Working Through Mutations in a Minibinder Against a LAGLIDADG Homing Endonuclease

The target is a homing endonuclease LAGLIDADG domain-containing protein, a member of a family of enzymes that cut DNA at long recognition sites. The binder is a 92-residue helical minibinder. Both chains are numbered from their first residue.

Target sequence: MLSEDYIIGLVDGEGSFYVRLNEDIRRRNKVELKFSVKLRHQDKEILEELQKSFGCGKIYLQKDRRPNHTDCYRFEVNNKKDIAEKVIPFFEKNPPKIQSRKKDFDLFKQIADLSQMTELNMEKINLLKQEMHWGLAVYGKTVRTVGNQ

Starting binder sequence, the first working design: NPEREIERLLERLERAIEEGDYELADRLMRRIDDMIEGEEPSELTEEMFNVLQYMKFLAKRLKKSGDDEELKEMFREAMEVFEELNRALFRQ

Predicted complex (target, then binder):
Amino acid sequence: MLSEDYIIGLVDGEGSFYVRLNEDIRRRNKVELKFSVKLRHQDKEILEELQKSFGCGKIYLQKDRRPNHTDCYRFEVNNKKDIAEKVIPFFEKNPPKIQSRKKDFDLFKQIADLSQMTELNMEKINLLKQEMHWGLAVYGKTVRTVGNQ
Amino acid sequence: NPEREIERLLERLERAIEEGDYELADRLMRRIDDMIEGEEPSELTEEMFNVLQYMKFLAKRLKKSGDDEELKEMFREAMEVFEELNRALFRQ
Repeated sequence: MLSEDYIIGLVDGEGSFYVRLNEDIRRRNKVELKFSVKLRHQDKEILEELQKSFGCGKIYLQKDRRPNHTDCYRFEVNNKKDIAEKVIPFFEKNPPKIQSRKKDFDLFKQIADLSQMTELNMEKINLLKQEMHWGLAVYGKTVRTVGNQ
Repeated sequence: NPEREIERLLERLERAIEEGDYELADRLMRRIDDMIEGEEPSELTEEMFNVLQYMKFLAKRLKKSGDDEELKEMFREAMEVFEELNRALFRQ
């Protein structure tokens, strides 16, 4: 099992707290939550240790179709129960140290808590989502959001 | 060809926003969302959903505030980012 300090460092660099909102009446799940870590193909064993340390999650091969890019493995936790009972408690005790990552975790937790309510306050959840940081700089352009300003 | 279909939907979406037809804009964004949902999940599709959800957020504010030109410009800037992501997704 990986140490807590190792996991904090790995997540600071490679972790993602992701929220997707879907208000379409056709979709059952209005708030999708995902914690993930992606590493190169050769580093799969680190993700297996991460899985053991959290006691949950799945590992997927992520093929990269782009030229000159390598395939990766992706550790994912997207089950609301596991996020609430395993992921969130870990990072409450062991907050990410990089400020943008810590802010994203704090917002992710707030959204996760709201998503468990009998009546969903989608307006508030949407506002919180807009405060999260997005990694759009890879294409040389940015979207003007609260979180990206 | 999904890339070109999404491009056509984006052109219609831009006109809908310019004309203040925010109900049409919502329908077009739902169609785009469905098309991205049909693609293999990746960091690119995650970012596309983020931008699309921000666009939906701006459209809701446009409905509420009326035809705010700054909000329309922010929407257009988000569409430019979405177009770049669309190209990246389908040029692999």

Every structure and every binding outcome below is computed by a model, not measured in a laboratory.

The target site is rich in positive charge: Arg20, Arg26, Arg27, Lys34, Lys38, Arg65, Arg66, Lys129, Lys141 and Arg144 all lie in or around it. Among them is a more hydrophobic patch formed by Leu127, Trp134, Leu136, Tyr139, Val143 and Val146. The binder faces this surface with helices 2, 3 and 4. In the starting model, acidic residues on helix 2 pair with the target's arginines, the middle of helix 3 covers the hydrophobic patch, and helix 4 adds contacts along its edge. Each mutant below is compared with the working design of that moment.

Mutant 1. What happens when two neighbors on helix 3 change together, glutamate 47 to isoleucine and asparagine 50 to lysine?
Prediction: the pair is expected to reduce affinity severely, and the working design stays as it was. In that design, Glu47 hydrogen-bonds through its side chain to the backbone of target Gly135 and rests against Leu136, while Asn50 hydrogen-bonds to target Lys129 and lies against Trp134. The model finds no arrangement of the mutant that it trusts, so no new contacts can be read. A likely factor is that Lys50 would bring positive charge toward Lys129, though the two mutations cannot be separated.

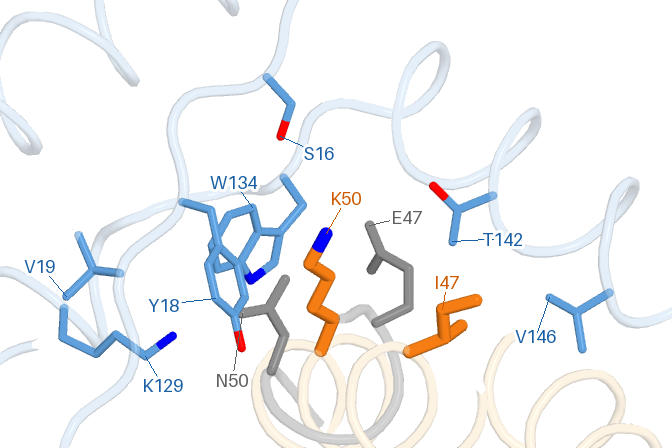
Close-up of asparagine 50 to lysine and glutamate 47 to isoleucine, with the old side chains gray, the new ones orange and target residues including Lys129 and Trp134 blue. Here and below, any dashes link polar atoms that lie close in one sampled model; the text counts only contacts that most of the models share.

Mutant 2. Can helix 3 accept three more polar or smaller side chains: asparagine 50 to serine, tyrosine 54 to lysine and phenylalanine 57 to asparagine?
Prediction: the combination is computed to be highly unfavorable, and the working design is kept. Before the change, Asn50 touches target Lys129 and Trp134. Tyr54 covers Trp134, Val143, Arg144 and Thr145 and also hydrogen-bonds to the backbone of Arg144, and Phe57 lies on Leu127 and Gln130. The mutant has no reliable modelled interface. Losing two aromatic side chains from a partly hydrophobic patch probably contributes, but the share of each mutation is unknown.

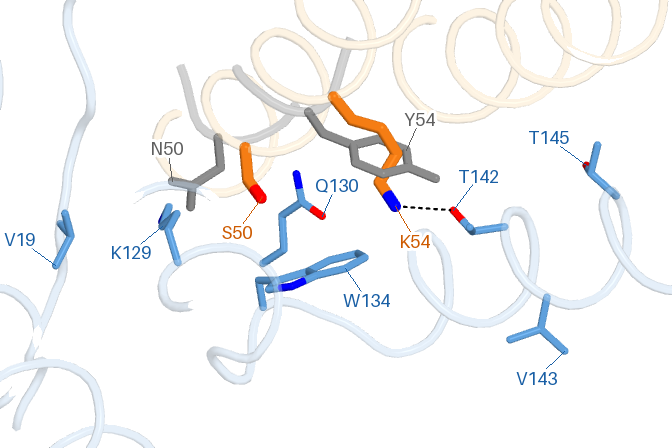
Close-up of tyrosine 54 to lysine and asparagine 50 to serine, with target residues including Lys129, Trp134 and Val143.

Mutant 3. How does the interface respond to phenylalanine 49 to arginine and glutamine 53 to tyrosine on helix 3, joined by glutamine 92 to serine at the binder's C-terminus?
Prediction: this mutant is expected to be a far weaker binder, so nothing is carried forward. Phe49 starts out against target Arg20, Gln53 against Leu21, and Gln92 against Arg65 and Arg66. None of the replacements can be placed with confidence. Arg49 would face Arg20 with like charge, which is a plausible reason for some of the loss, but the three mutations are tested only as a group.

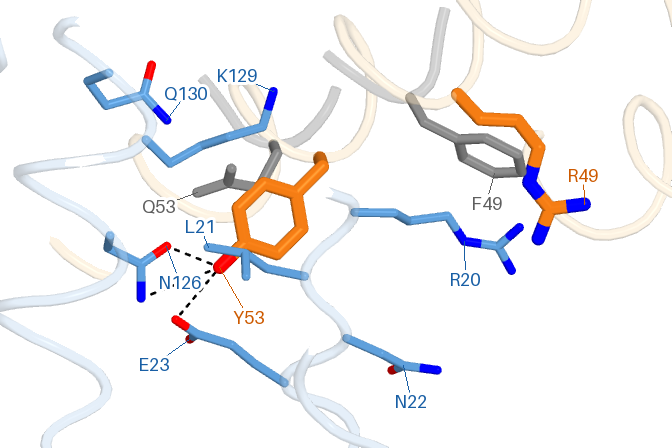
Close-up of glutamine 53 to tyrosine and phenylalanine 49 to arginine, with target residues including Arg20, Leu21 and Lys129.

Mutant 4. Is a milder pair easier to accept, glutamate 40 to aspartate in the loop before helix 3 and phenylalanine 49 to glutamine?
Prediction: the pair is predicted to destabilize the complex, and the working design does not change. Glu40 had a salt bridge with target Arg65, and the shorter Asp40 makes no lasting contact. Gln49 stays against Arg20 and gains a hydrogen bond to Tyr18. Elsewhere, the hydrogen bond from the backbone of Glu46 to Tyr18 disappears, as does the one from Glu47 to the backbone of Gly135, and Glu37 now sits near target Glu32, which has the same charge. The new hydrogen bond apparently does not make up for these losses.

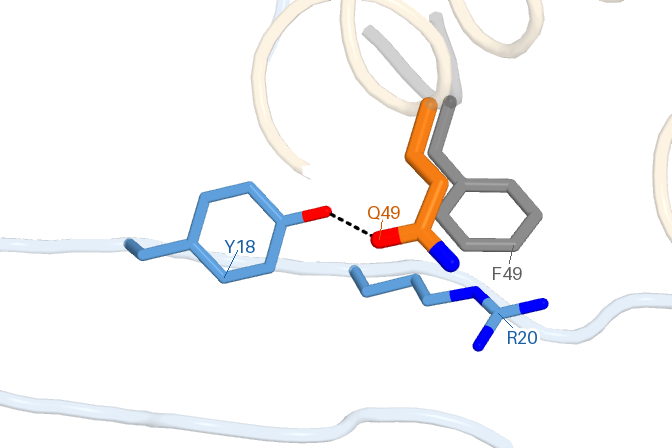
Close-up of phenylalanine 49 to glutamine, with target residues Tyr18 and Arg20.

Mutant 5. What follows from shortening two side chains while keeping their chemistry, glutamate 37 to aspartate on helix 2 and glutamine 53 to asparagine on helix 3?
Prediction: the pair is expected to enhance affinity, and this mutant becomes the working design. Glu37 paired with target Arg20 alone, whereas Asp37 forms salt bridges with both Arg20 and Arg27. Asn53 gives up the packing of Gln53 on Leu21 for slight contact with Leu21, Asn126, Lys129 and Gln130. The additional charge pairing may explain the gain, although the mutations are not tested apart.

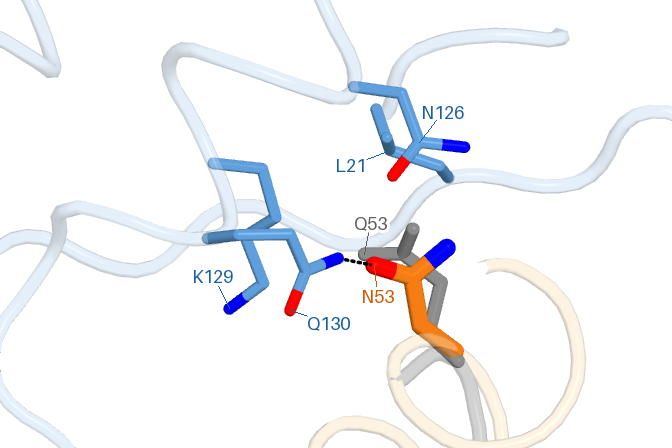
Close-up of glutamine 53 to asparagine, with target residues Leu21, Asn126, Lys129 and Gln130.

Mutant 6. Can two acidic side chains be given up, through glutamate 47 to arginine on helix 3 and glutamate 80 to asparagine on helix 4?
Prediction: the change is predicted to be strongly damaging, and the working design remains in place. There, Glu47 lies against target Leu136 and Glu80 forms a salt bridge with Lys141. The mutant's interface cannot be modelled with confidence. Neutral Asn80 cannot form that salt bridge, which may account for part of the result; the effect of Arg47 cannot be told apart from it.

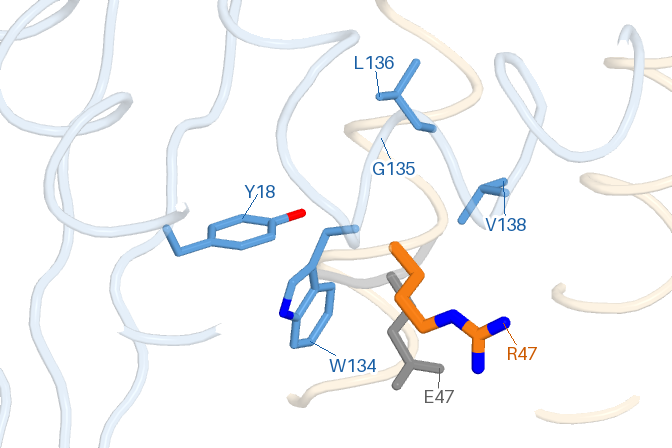
Close-up of glutamate 47 to arginine, with target residues including Trp134, Gly135 and Leu136.

Mutant 7. What do phenylalanine 49 to tyrosine on helix 3 and glutamate 84 to isoleucine on helix 4 do together?
Prediction: they are computed to be very unfavorable, and neither is carried forward. Phe49 covers target Arg20, while Glu84 rests on Tyr139 and Lys141 and also forms a salt bridge with Lys141. No trustworthy arrangement emerges for the mutant. Isoleucine has no charge to offer Lys141, a probable cost, while the effect of one added hydroxyl at position 49 remains unresolved.

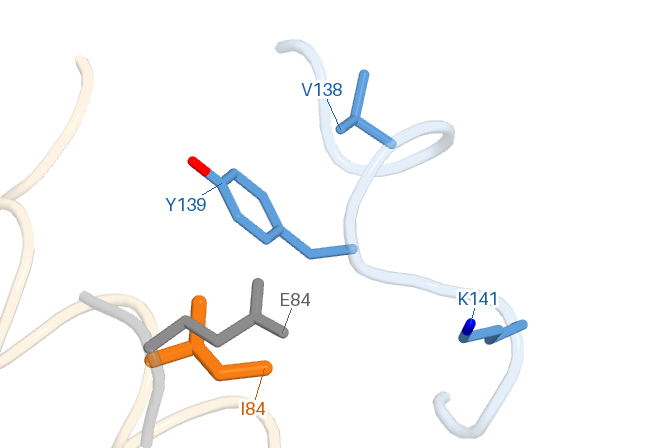
Close-up of glutamate 84 to isoleucine, with target residues Val138, Tyr139 and Lys141.

Mutant 8. Does aromatic character help at two outer positions, with arginine 30 to histidine on helix 2 and glutamate 84 to tyrosine on helix 4?
Prediction: the mutant is expected to be a weaker binder, and the working design holds. Arg30 made only slight contact with target Asp24, and His30 lies more fully against it. Tyr84 keeps its contact with Tyr139 but loses both the packing and the salt bridge with Lys141. Val81 gains contact with Leu136. The lost charge pair is a reasonable explanation, since the other contacts are kept or improved.

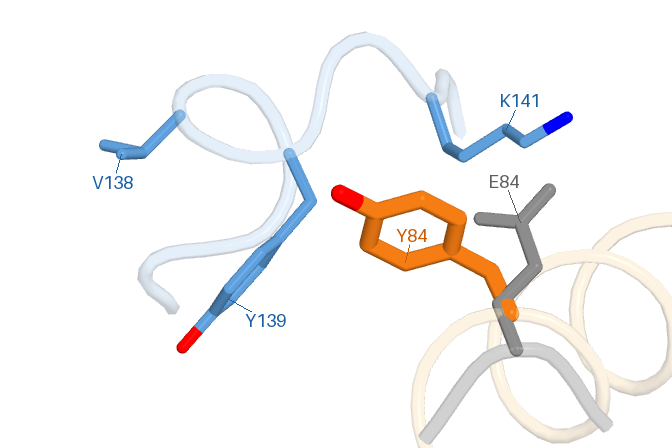
Close-up of glutamate 84 to tyrosine, with target residues Val138, Tyr139 and Lys141.

Mutant 9. Do two hydrophobic mutations suit the patch, leucine 58 to methionine on helix 3 and alanine 78 to leucine on helix 4?
Prediction: together they are predicted to destabilize the complex badly, leaving the working design as before. Leu58 only grazed target Val146, and Met58 has no lasting contact. Leu78 trades a slight touch on Val143 for packing on Thr142. Asp33 gains a hydrogen bond to Asn22, but Phe57 leaves Leu127, Glu77 loses its salt bridge with Arg144, and Val81 leaves Val143. The larger side chain at position 78 may crowd helix 4, though the pair leaves this unproven.

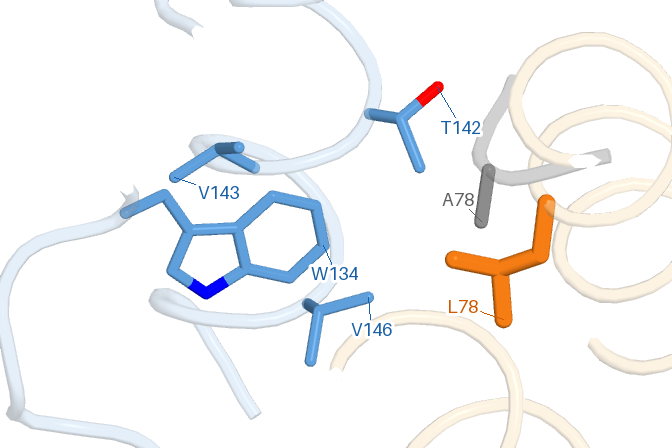
Close-up of alanine 78 to leucine, with target residues Trp134, Thr142, Val143 and Val146.

Mutant 10. What is the combined effect of arginine 30 to phenylalanine on helix 2 with arginine 87 to glutamate and alanine 88 to glutamate on helix 4?
Prediction: the three are predicted to be tolerated, with affinity about unchanged, and the working design is retained. Phe30 lies against target Asp24, Arg26 and Arg27, well beyond the slight contact of Arg30. Glu87, like Arg87, touches nothing steadily, and Glu88 only brushes Arg66. Asp34 loses its salt bridge with Arg26 but also its unfavorable closeness to Asp24. Gains and losses may roughly cancel.

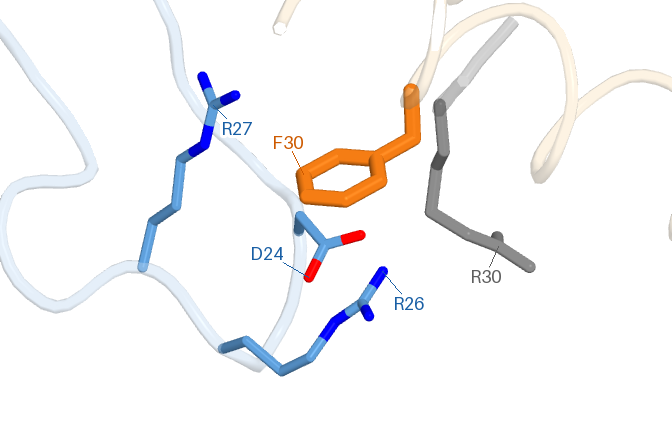
Close-up of arginine 30 to phenylalanine, with target residues Asp24, Arg26 and Arg27.

Mutant 11. Can the interface do without an acid on helix 2 and an aromatic ring on helix 3, through aspartate 34 to threonine and tyrosine 54 to valine?
Prediction: the pair is expected to reduce affinity greatly, so the working design is unaltered. Asp34 forms salt bridges with target Arg26 and Arg27 despite sitting near Asp24. Tyr54 covers Gln130, Trp134, Val143, Arg144 and Thr145 and hydrogen-bonds to the backbone of Arg144. The mutant gives no dependable model. Valine is smaller and cannot make that hydrogen bond, and threonine has no charge for the arginines; either loss could matter.

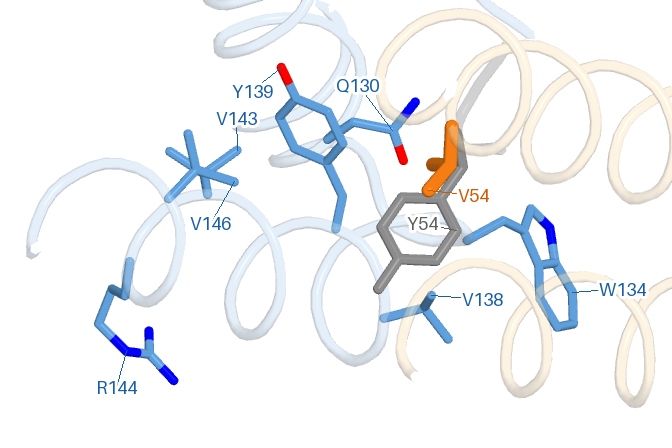
Close-up of tyrosine 54 to valine, with target residues including Trp134, Val143 and Arg144.

Mutant 12. Does a larger hydrophobic side chain serve at position 54, when tyrosine 54 to leucine comes with aspartate 33 to alanine and glutamine 92 to arginine?
Prediction: this mutant is computed to be far less favorable, and none of its mutations is kept. Asp33 had a salt bridge with target Arg20, Tyr54 had the broad contacts described for mutant 11, and Gln92 made slight contact with Arg65. Again the model offers no confident interface. The lost charge at position 33 and the lost polar group at position 54 are both plausible causes, and the test does not choose between them.

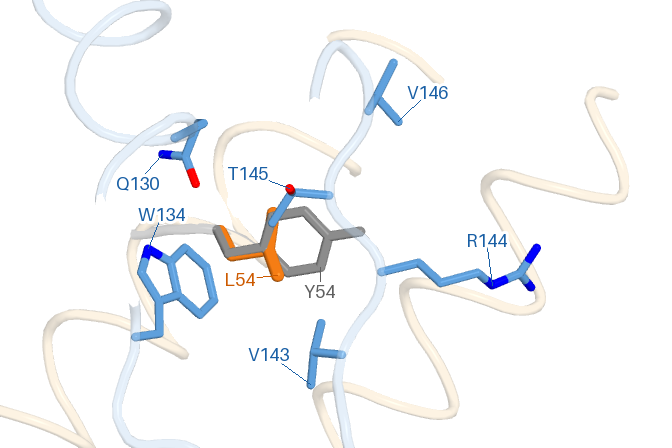
Close-up of tyrosine 54 to leucine, the variant laid onto the earlier design's pose, with target residues including Gln130, Trp134 and Arg144.

Mutant 13. What if arginine 30 to phenylalanine and alanine 88 to glutamate return, now with glutamate 43 to aspartate at the start of helix 3?
Prediction: the trio is predicted to be advantageous, and it is carried forward as the new working design. Phe30 again covers target Asp24, Arg26 and Arg27. Asp43 keeps the salt bridge with Lys38 but not the packing, and Glu88 lightly touches Arg66 and Tyr139. Glu46 gains a salt bridge with Arg74, though it also nears Glu76. Asp34 loses its pairing with Arg26, and Glu84 its packing on Lys141. Extra charge pairing at Glu46 may help. Compared with mutant 10, this one has Asp43 and lacks Glu87, so either difference could matter.

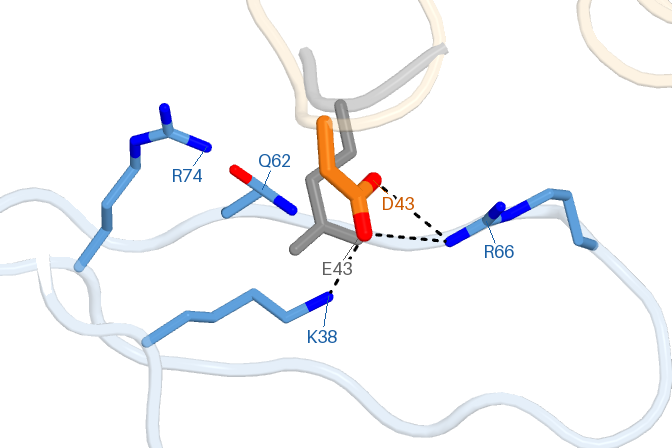
Close-up of glutamate 43 to aspartate, with target residues Lys38, Gln62, Arg66 and Arg74.

Mutant 14. How much depends on two peripheral positions, with leucine 24 to arginine on helix 2 and glutamine 92 to asparagine at the C-terminus?
Prediction: very little; the mutant is expected to bind about as well as the working design, which is not replaced. Position 24 has no steady contact with the target before or after. Gln92 lies on target Arg65, and the shorter Asn92 only grazes it. Such small changes in contact fit an unchanged result.

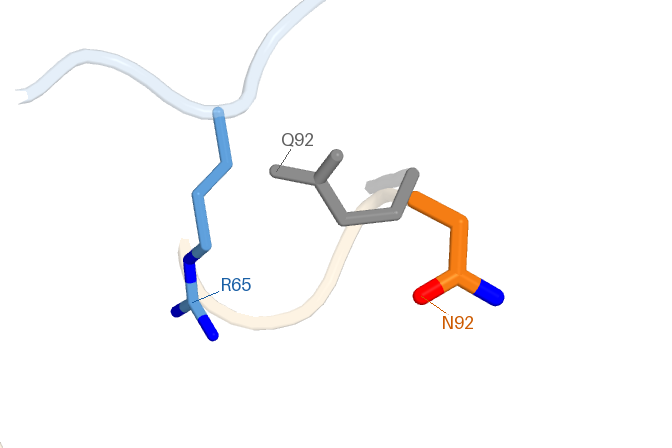
Close-up of glutamine 92 to asparagine, with target residue Arg65.

Mutant 15. Can hydrophobic side chains replace aspartate 43 with isoleucine, phenylalanine 49 with methionine and glutamate 88 with methionine?
Prediction: the three are predicted to be highly damaging, and the working design stands. Asp43 has a salt bridge with target Lys38, Phe49 covers Arg20, and Glu88 lightly touches Arg66 and Tyr139. The mutant's interface is not modelled reliably. Removing two negative charges from a basic surface is a likely handicap, but the contribution of Met49 cannot be separated.

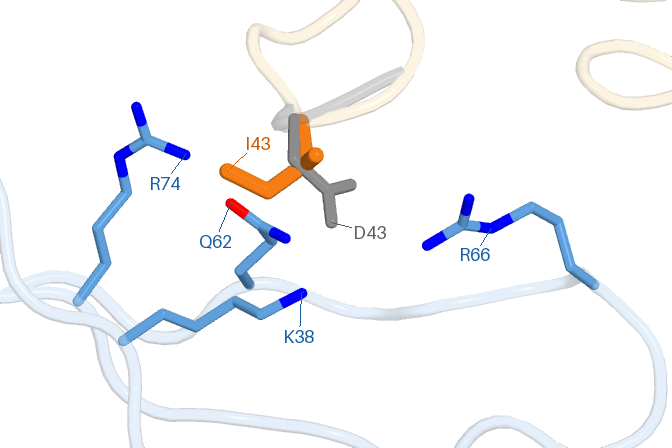
Close-up of aspartate 43 to isoleucine, the variant laid onto the earlier design's pose, with target residues Lys38, Gln62, Arg66 and Arg74.

Mutant 16. What happens on helix 3 when valine 51 to alanine makes one side chain smaller and tyrosine 54 to arginine makes another charged?
Prediction: the pair is predicted to stabilize the complex, and it enters the working design. Ala51 still lies on target Trp134. Tyr54 touched Trp134, Val143 and Val146 and hydrogen-bonded to the backbone of Arg144. Arg54 keeps that hydrogen bond, adds others to Gln130 and its backbone, and still covers Trp134 and Val146. Nearby, Asp43 gains a hydrogen bond to Gln62, Glu47 one to the backbone of Gly135, and Asn53 one to Asn126 while giving up Leu21. The richer hydrogen bonding may explain the gain, with the credit shared between the two mutations.

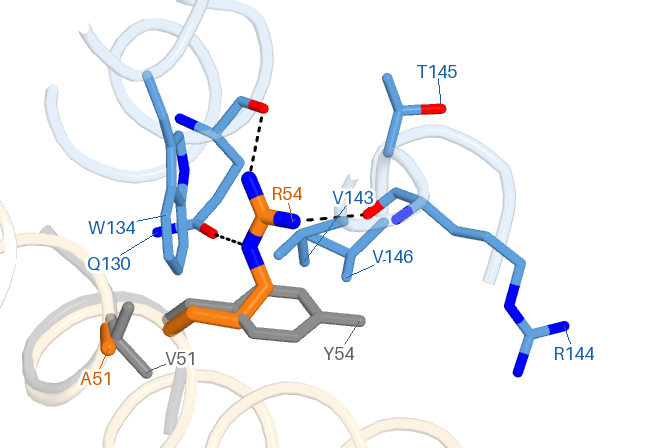
Close-up of tyrosine 54 to arginine and valine 51 to alanine, with target residues including Gln130, Trp134, Arg144 and Val146.

The last working design is the overall best, and it is expected to be a far stronger binder than the starting design. It carries Phe30, Asp37, Asp43, Ala51, Asn53, Arg54 and Glu88.

Final binder sequence: NPEREIERLLERLERAIEEGDYELADRLMFRIDDMIDGEEPSDLTEEMFNALNRMKFLAKRLKKSGDDEELKEMFREAMEVFEELNRELFRQ

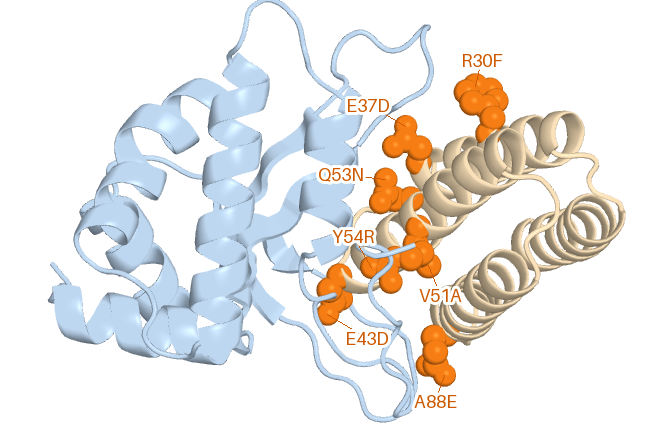
The whole final complex, with the target pale blue, the binder pale orange and the side chains that differ from the start shown as orange spheres.

What does this target want from a binder? Above all, the predictions favor negative charge set against its basic surface. On helix 2, Asp33, Asp34 and Asp37 face Arg20 and Arg27. At the start of helix 3, Asp43 and Glu46 pair with Lys34, Lys38 and Arg74. On helix 4, Glu70 and Glu77 meet Arg144, Glu80 meets Lys141, and Glu88 meets Arg66. Mutants that neutralize positions 33, 34, 43, 80 or 84 all fare worse, though always alongside another mutation.

The middle of helix 3 needs side chains that combine coverage with hydrogen bonding. Asn50 serves Lys129 and Trp134, and mutants with lysine or serine there do badly. Position 54 favors arginine in the company of Ala51, while lysine, valine and leucine appear only in mutants that fail in the model. So positive charge alone does not explain the success of arginine. Phe57 adds hydrophobic cover over Leu127 and Val146. At position 49, phenylalanine is the safest choice: arginine, glutamine, tyrosine and methionine all occur in weaker predicted binders, never tested alone.

The predictions advise against isoleucine or arginine at position 47 and caution against leucine at position 78, with the same doubt about their partners. Positions 24 and 92 look more forgiving, at least toward arginine and asparagine respectively.